The target was the Type I-E CRISPR-associated protein Cse2/CasB.

Target sequence: MSTIQSKTRNRLEHEIRFLQSICDRTAKDNGAKADFKRALSGEPEHIRKLYPFVLPYIGNASEWEQKQIWIPIACLSVYYPRPIREPEQQRNFGNSTRGLTTATNSEGTDRRFRALLDLALADIQSPLIALVRQMKSKGISIDYPKLIADLRQWEHADQYIQDQWARAFWGGTSTDQEEQAMGE

Starting minibinder sequence: SREERLRARMRAFSRAQRSFVRRYRRRGRLSPSLRAEAEALMREAERFQREMGAFSSALDYLQELLRRSQ

A model of the two together, with the target as the first chain:
Amino acid sequence: MSTIQSKTRNRLEHEIRFLQSICDRTAKDNGAKADFKRALSGEPEHIRKLYPFVLPYIGNASEWEQKQIWIPIACLSVYYPRPIREPEQQRNFGNSTRGLTTATNSEGTDRRFRALLDLALADIQSPLIALVRQMKSKGISIDYPKLIADLRQWEHADQYIQDQWARAFWGGTSTDQEEQAMGE
Amino acid sequence: SREERLRARMRAFSRAQRSFVRRYRRRGRLSPSLRAEAEALMREAERFQREMGAFSSALDYLQELLRRSQ
Repeated sequence: MSTIQSKTRNRLEHEIRFLQSICDRTAKDNGAKADFKRALSGEPEHIRKLYPFVLPYIGNASEWEQKQIWIPIACLSVYYPRPIREPEQQRNFGNSTRGLTTATNSEGTDRRFRALLDLALADIQSPLIALVRQMKSKGISIDYPKLIADLRQWEHADQYIQDQWARAFWGGTSTDQEEQAMGE
Repeated sequence: SREERLRARMRAFSRAQRSFVRRYRRRGRLSPSLRAEAEALMREAERFQREMGAFSSALDYLQELLRRSQ
């Protein structure tokens, strides 16, 4: 059991190292924290202020991946901090969104989640951010390293990430999802 | 605008890829027409990757699919 989870978490080592570095920096630097929060707007001027903090870790990724995935998720992790190395549970965004349905308007959340799964990566940021704002207000867990890794595969032809998120949201009980995440 | 046109191209590619995968799964094999479509999708993914680094996972999938079916 734990060996399978350890292998999965090892595959996230780059994502974890990146987000942990941002978490550590913004914990001691309120100016940096404000810069990450402002960059959620997506404005190029605000994003450029983040380059000294992010490019040492993600400079090898394409500019597309940096701007569409790494930077927005880093900003979200500053806006709504969650444990990075040791998440409450290893869970994909479908699990998190399901948790939101029990805490708020389930019909509206279902509609927004369906719409999210149909979006290309180019269009996903605003709806994703909106859901995270709700998750913050309700204290819903988010595994940000897992979210980065999933979005890096979002454009796969099989759409297997979207399928995994859908199964987490609609497919079974929280016990089943916990057992699946544990790799039993 | 230029950005709007780019986003429209990306959405069109995503739709075309989804349609291809659905039809490929239904048939269970890569017919000559599906192979031609996969090759066209791969070329488009290559252009996106060269121009902006997008669709790398889609390109990897299509390359592997075409390689296995030779």

All structures and binding effects described here were computed, and none was measured experimentally.

The first design combined L6I, M52H and F55M, and predicted affinity rose. The binder's Leu6 had made no consistent target contact, whereas Ile6 rested against the target's Trp64. His52 kept the Trp64 contact of Met52 and added a backbone hydrogen bond with target Ser62. Met55 lay against target Glu155 as Phe55 had, but without its backbone hydrogen bond. Better coverage of the tryptophan ring may have contributed, although no substitution was tested alone. All three entered the parent sequence, the best design so far and the basis for further changes.

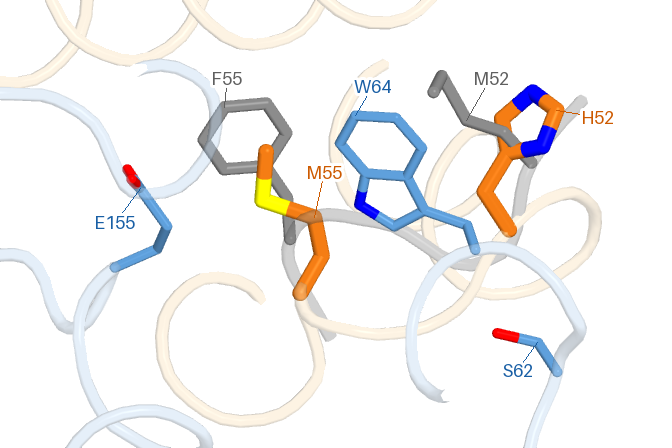
M52H and F55M beside target Ser62, Trp64 and Glu155, with old side chains in gray, new ones in orange and target residues in blue. Throughout, dashed lines are the polar contacts of just the one model drawn; the text goes by what most predictions agree on, which may be fewer bonds.

M10F, E39A and H52D together were predicted to be very damaging, and the binder could not be placed reliably. In the parent, Met10 had nestled against target Leu121, Ala122 and Glu155, His52 had touched target Ser62 and Trp64, and Glu39 had no steady partner. A rigid phenyl ring may not have fitted where flexible methionine did, or aspartate's charge may have suited the tryptophan surface poorly.

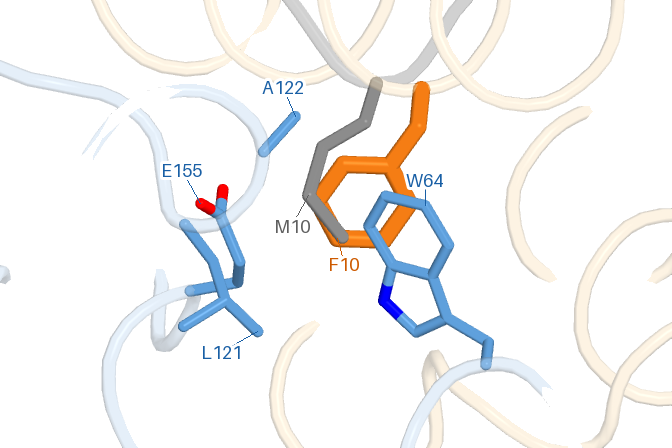
M10F with target Trp64, Leu121, Ala122 and Glu155.

With R11L, S57R and Y61F, predicted binding was greatly reduced, and no dependable complex emerged. Leucine could not reproduce the salt bridge from binder Arg11 to target Asp123. In the third helix, a long arginine replaced the small Ser57 beside target Gln153 and His156, while Tyr61 lost its hydroxyl near target Asp158. Lost charge pairing and crowding were both plausible causes.

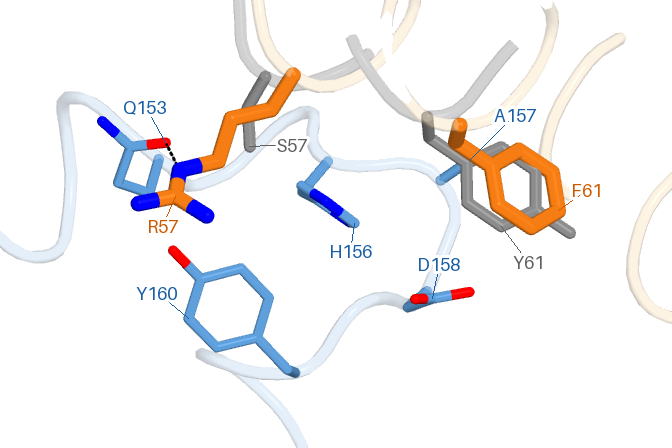
S57R and Y61F with target Gln153, His156, Ala157 and Asp158.

The next design placed F48L and Q49H in the second helix and was predicted to be highly advantageous. The binder's Phe48 had touched target Trp64, but Leu48 made no steady target contact, nor did position 49 before or after. Elsewhere, binder Arg25 gained a hydrogen bond to the backbone of target Asp158, and binder Met10 lost contacts. These shifts did not explain so large a gain. Both substitutions were carried forward.

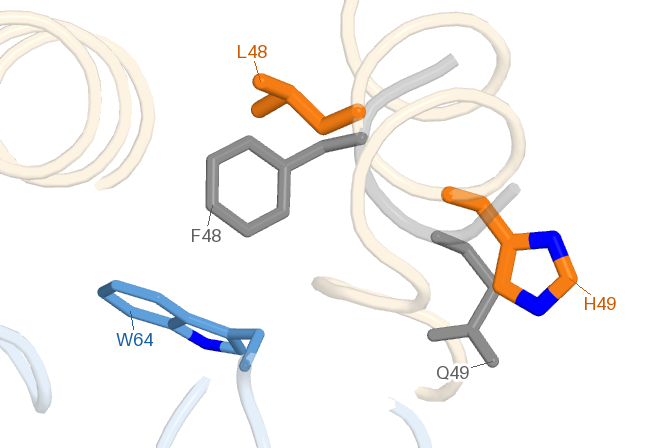
F48L and Q49H with target Trp64.

Pairing S14Y with H52S made predicted affinity fall steeply and left the binding geometry unresolved. The parent's Ser14 had sat against target Ala120 and hydrogen-bonded to target Glu155, a setting that may have had little room for tyrosine. His52 had bonded to target Ser62 through the backbone, which serine could in principle also do, so Tyr14 was the likelier cause.

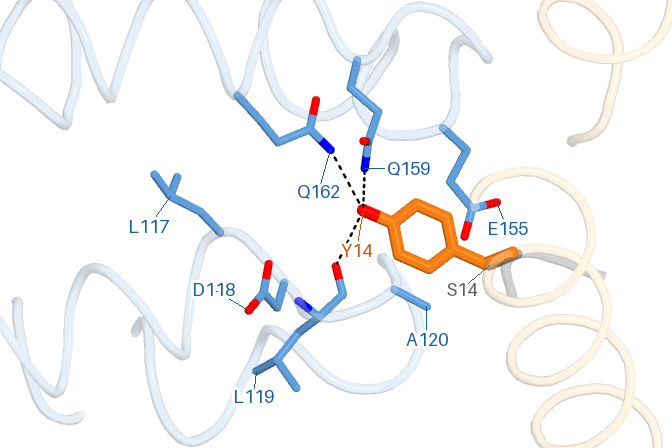
S14Y amid target residues including Asp118, Ala120, Glu155 and Gln159.

S14T alone was predicted to be helpful. Threonine kept serine's contact with target Ala120 and its hydrogen bond to target Glu155, and it also packed against that glutamate. Its extra methyl group probably filled a little space while the hydroxyl remained available. Nearby, binder Arg18 gained a hydrogen bond to target Gln159, although binder Arg7 and Gln17 lost hydrogen bonds. Thr14 joined the parent sequence.

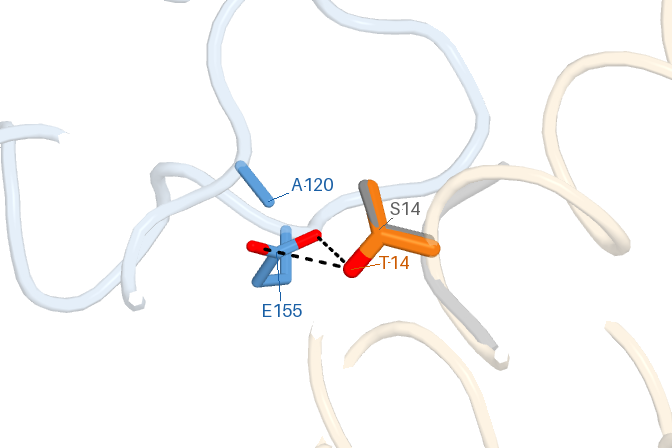
S14T with target Ala120 and Glu155.

A design carrying R7H, V21M and A58L was expected to hurt binding badly, and it gave no trustworthy arrangement on the target. The binder's Arg7 had lain against target Trp64 and Ala122, which the shorter histidine might not have spanned. Val21 and Ala58 had only grazed target Ala157 and Glu155, respectively, but a light contact need not mean there is room for a larger side chain.

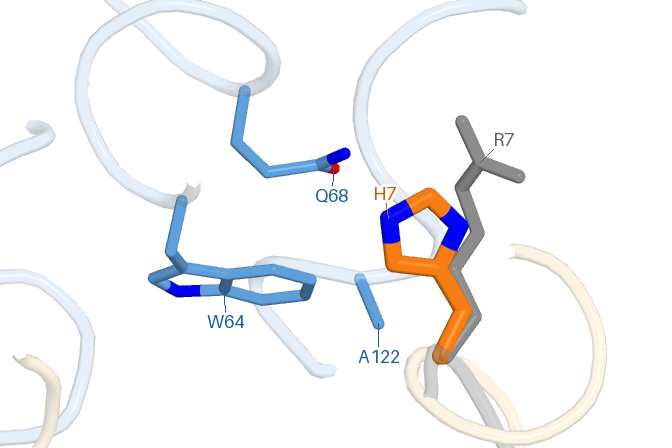
R7H, overlaid on the earlier design's pose, with target Trp64, Gln68 and Ala122.

Predicted affinity fell with R7K, R11N and R25Q. Lys7 kept the contact with target Ala122 but lost Trp64. Asn11 offered target Asp123 a hydrogen bond in place of a salt bridge, and Gln25 gave up the salt bridge to target Asp158 with nothing in return. This suggested that long, positively charged side chains suited these acidic sites better than neutral amides.

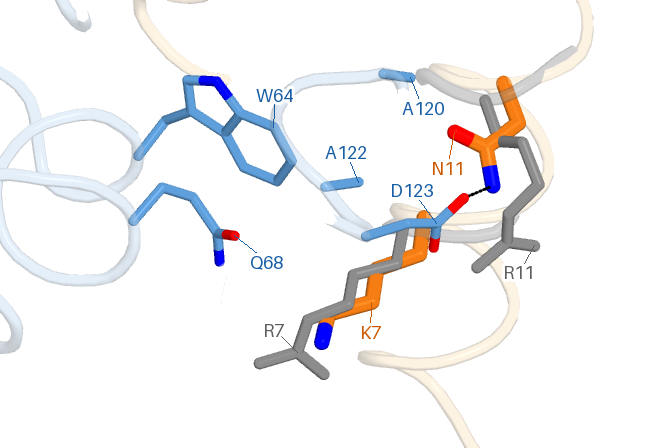
R7K and R11N with target Trp64, Gln68, Ala120, Ala122 and Asp123.

The combination of R11L, R18F and Y61F was predicted to be very harmful. Leu11 touched target Ala122 and Asp123 but formed no salt bridge. Phe18 stayed against target Gln159, without arginine's hydrogen bonds to that residue and the Asp118 backbone. Although Phe61 extended its contact from target Ala157 to His156 and Asp158, binder Ile6 and Arg7 came away from target Trp64. Added nonpolar contact apparently did not compensate for these losses.

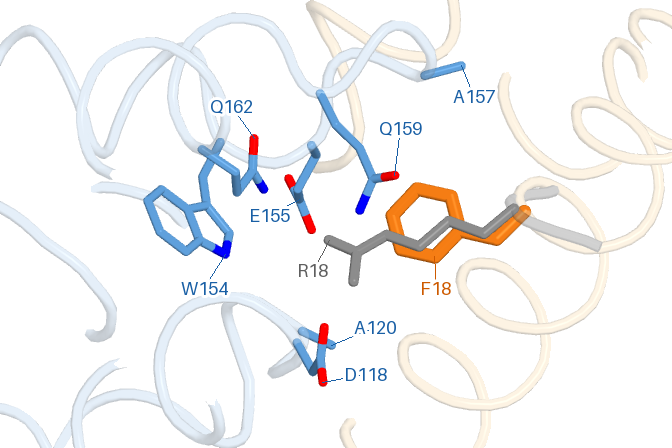
R18F among target residues including Asp118, Glu155 and Gln159.

R11K, Q17Y and R18A sharply reduced predicted binding, leaving no credible model of the complex. Lysine preserved the positive charge facing target Asp123, but alanine removed the side chain that had bonded to target Asp118 and Gln159. Tyrosine also added bulk where binder Gln17 had met target Ala157. Their separate effects could not be distinguished.

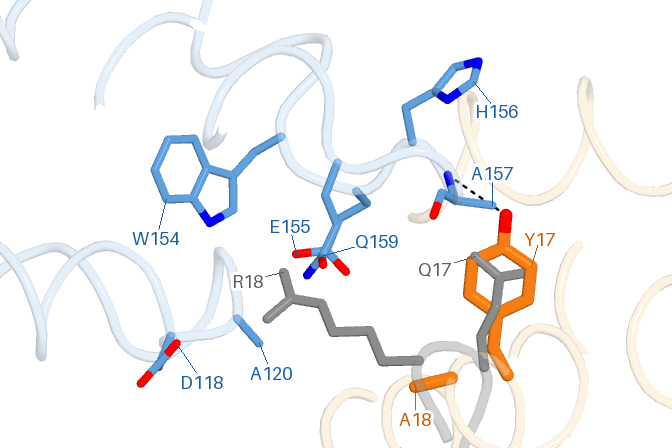
R18A and Q17Y near target Asp118, Glu155, Ala157 and Gln159.

When R11Y, V21S and A54L were introduced, predicted affinity dropped far below the parent's, and the binder's placement was uncertain. Tyrosine removed the charge paired with target Asp123, and serine put a polar group near target Ala157. In the binder's loop, leucine may have been too large for the spot where Ala54 had met target Trp64.

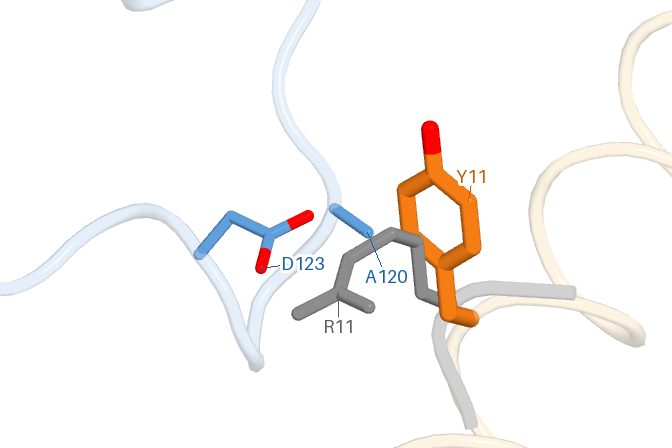
R11Y with target Ala120 and Asp123.

R18F with H52V was predicted to be severely damaging, with no reliable bound structure to inspect. Phenylalanine could not supply the hydrogen bonds from binder Arg18 to target Asp118 and Gln159. Branched valine might also have disturbed the end of the second helix, where His52 had made its backbone bond with target Ser62.

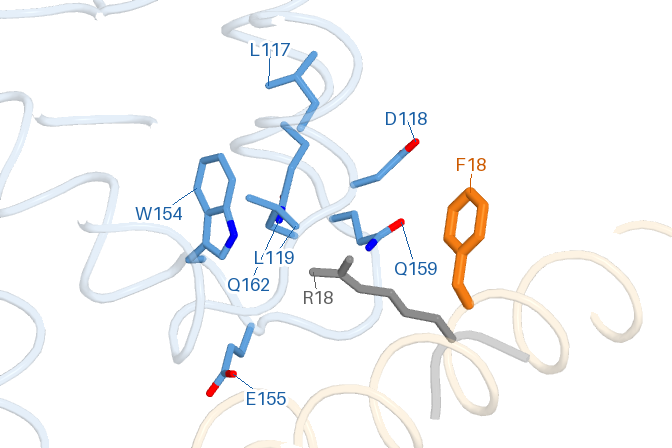
R18F with target residues including Leu117, Asp118, Gln159 and Gln162.

Next came M10A, F13M and L62F, and predicted binding was improved. Ala10 retained methionine's contact with target Trp64, and position 13 had no steady target partner in either form. Unlike Leu62, Phe62 reached target Ala157, against which binder Val21 now also settled. Binder Gln17 and Arg25 regained hydrogen bonds to the target backbone, while Thr14 lost its hold on target Glu155. A closer fit around the Ala157 loop may have outweighed that loss. All three substitutions passed into the parent sequence.

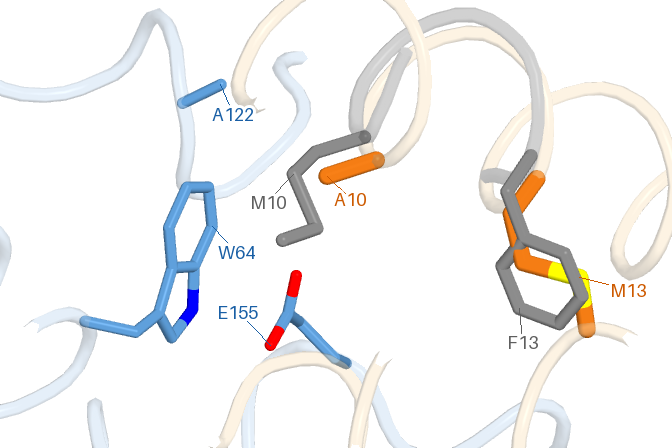
M10A and F13M with target Trp64, Ala122 and Glu155.

R25M, A54L and M55F were expected to hurt considerably, and no convincing binding mode was found. Methionine could not replace the salt bridge and hydrogen bond from binder Arg25 to target Asp158, and Leu54 again added bulk beside target Trp64. M55F restored a starting residue that had already fitted against target Glu155, making it a less obvious cause.

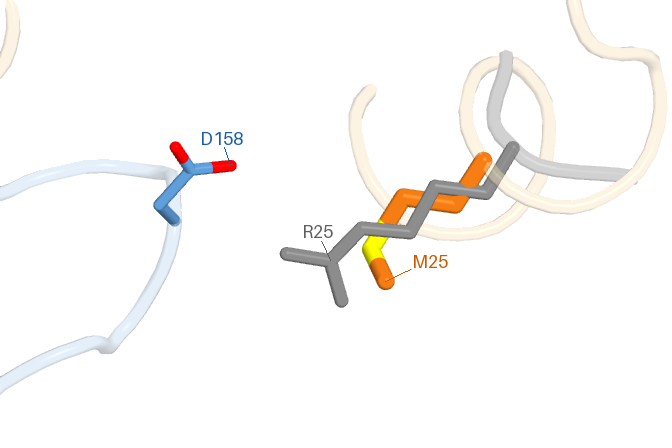
R25M, overlaid on the earlier design's pose, with target Asp158.

With I6A and H52S, predicted binding was essentially unchanged. Ala6 lost isoleucine's contact with target Trp64. His52 had by now only brushed the target, whereas Ser52 formed a backbone-to-backbone hydrogen bond with Trp64, and binder Gly53 lost its bond to target Ser62. These changes may have offset one another, and the parent sequence was retained.

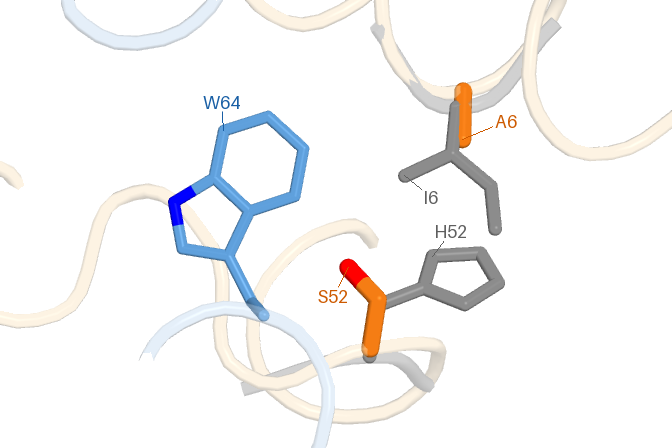
H52S and I6A with target Trp64.

The best design overall carried L6I, M10A, F13M, S14T, F48L, Q49H, M52H, F55M and L62F, and its predicted binding was greatly improved over the start.

Final sequence: SREERIRARARAMTRAQRSFVRRYRRRGRLSPSLRAEAEALMREAERLHREHGAMSSALDYFQELLRRSQ

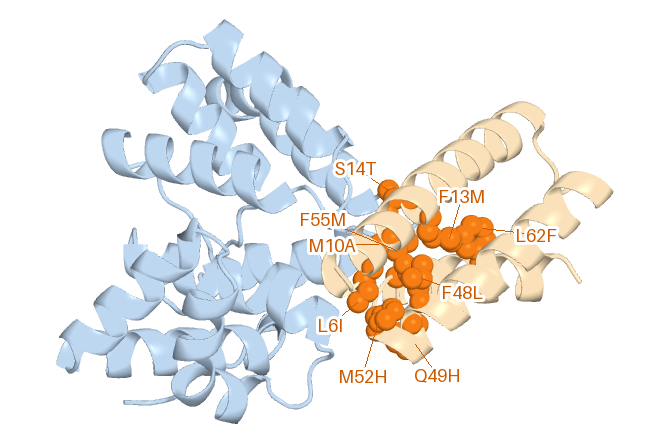
The final complex, with the target in pale blue, the binder in pale orange and side chains that differ from the start as orange spheres.

For this target, the predictions favored arginines along the binder's first helix: Arg11 paired with target Asp123, Arg25 with target Asp158, and Arg18 hydrogen-bonded to target Gln159 and the Asp118 backbone. Every design replacing one of them lost predicted affinity, though always alongside other substitutions. The favored interface also covered target Trp64 with binder Ile6, Arg7, Ala10 and Ala54, and surrounded target Ala157 with binder Gln17, Val21 and the aromatic Tyr61 and Phe62. Threonine was preferred to serine at binder position 14, the only preference tested in isolation, while positions 6 and 52 allowed some variation. The predictions argued against neutralizing the interface arginines and, more tentatively, against phenylalanine at position 10 or bulky side chains at positions 14, 54 and 57, where small residues already met the target.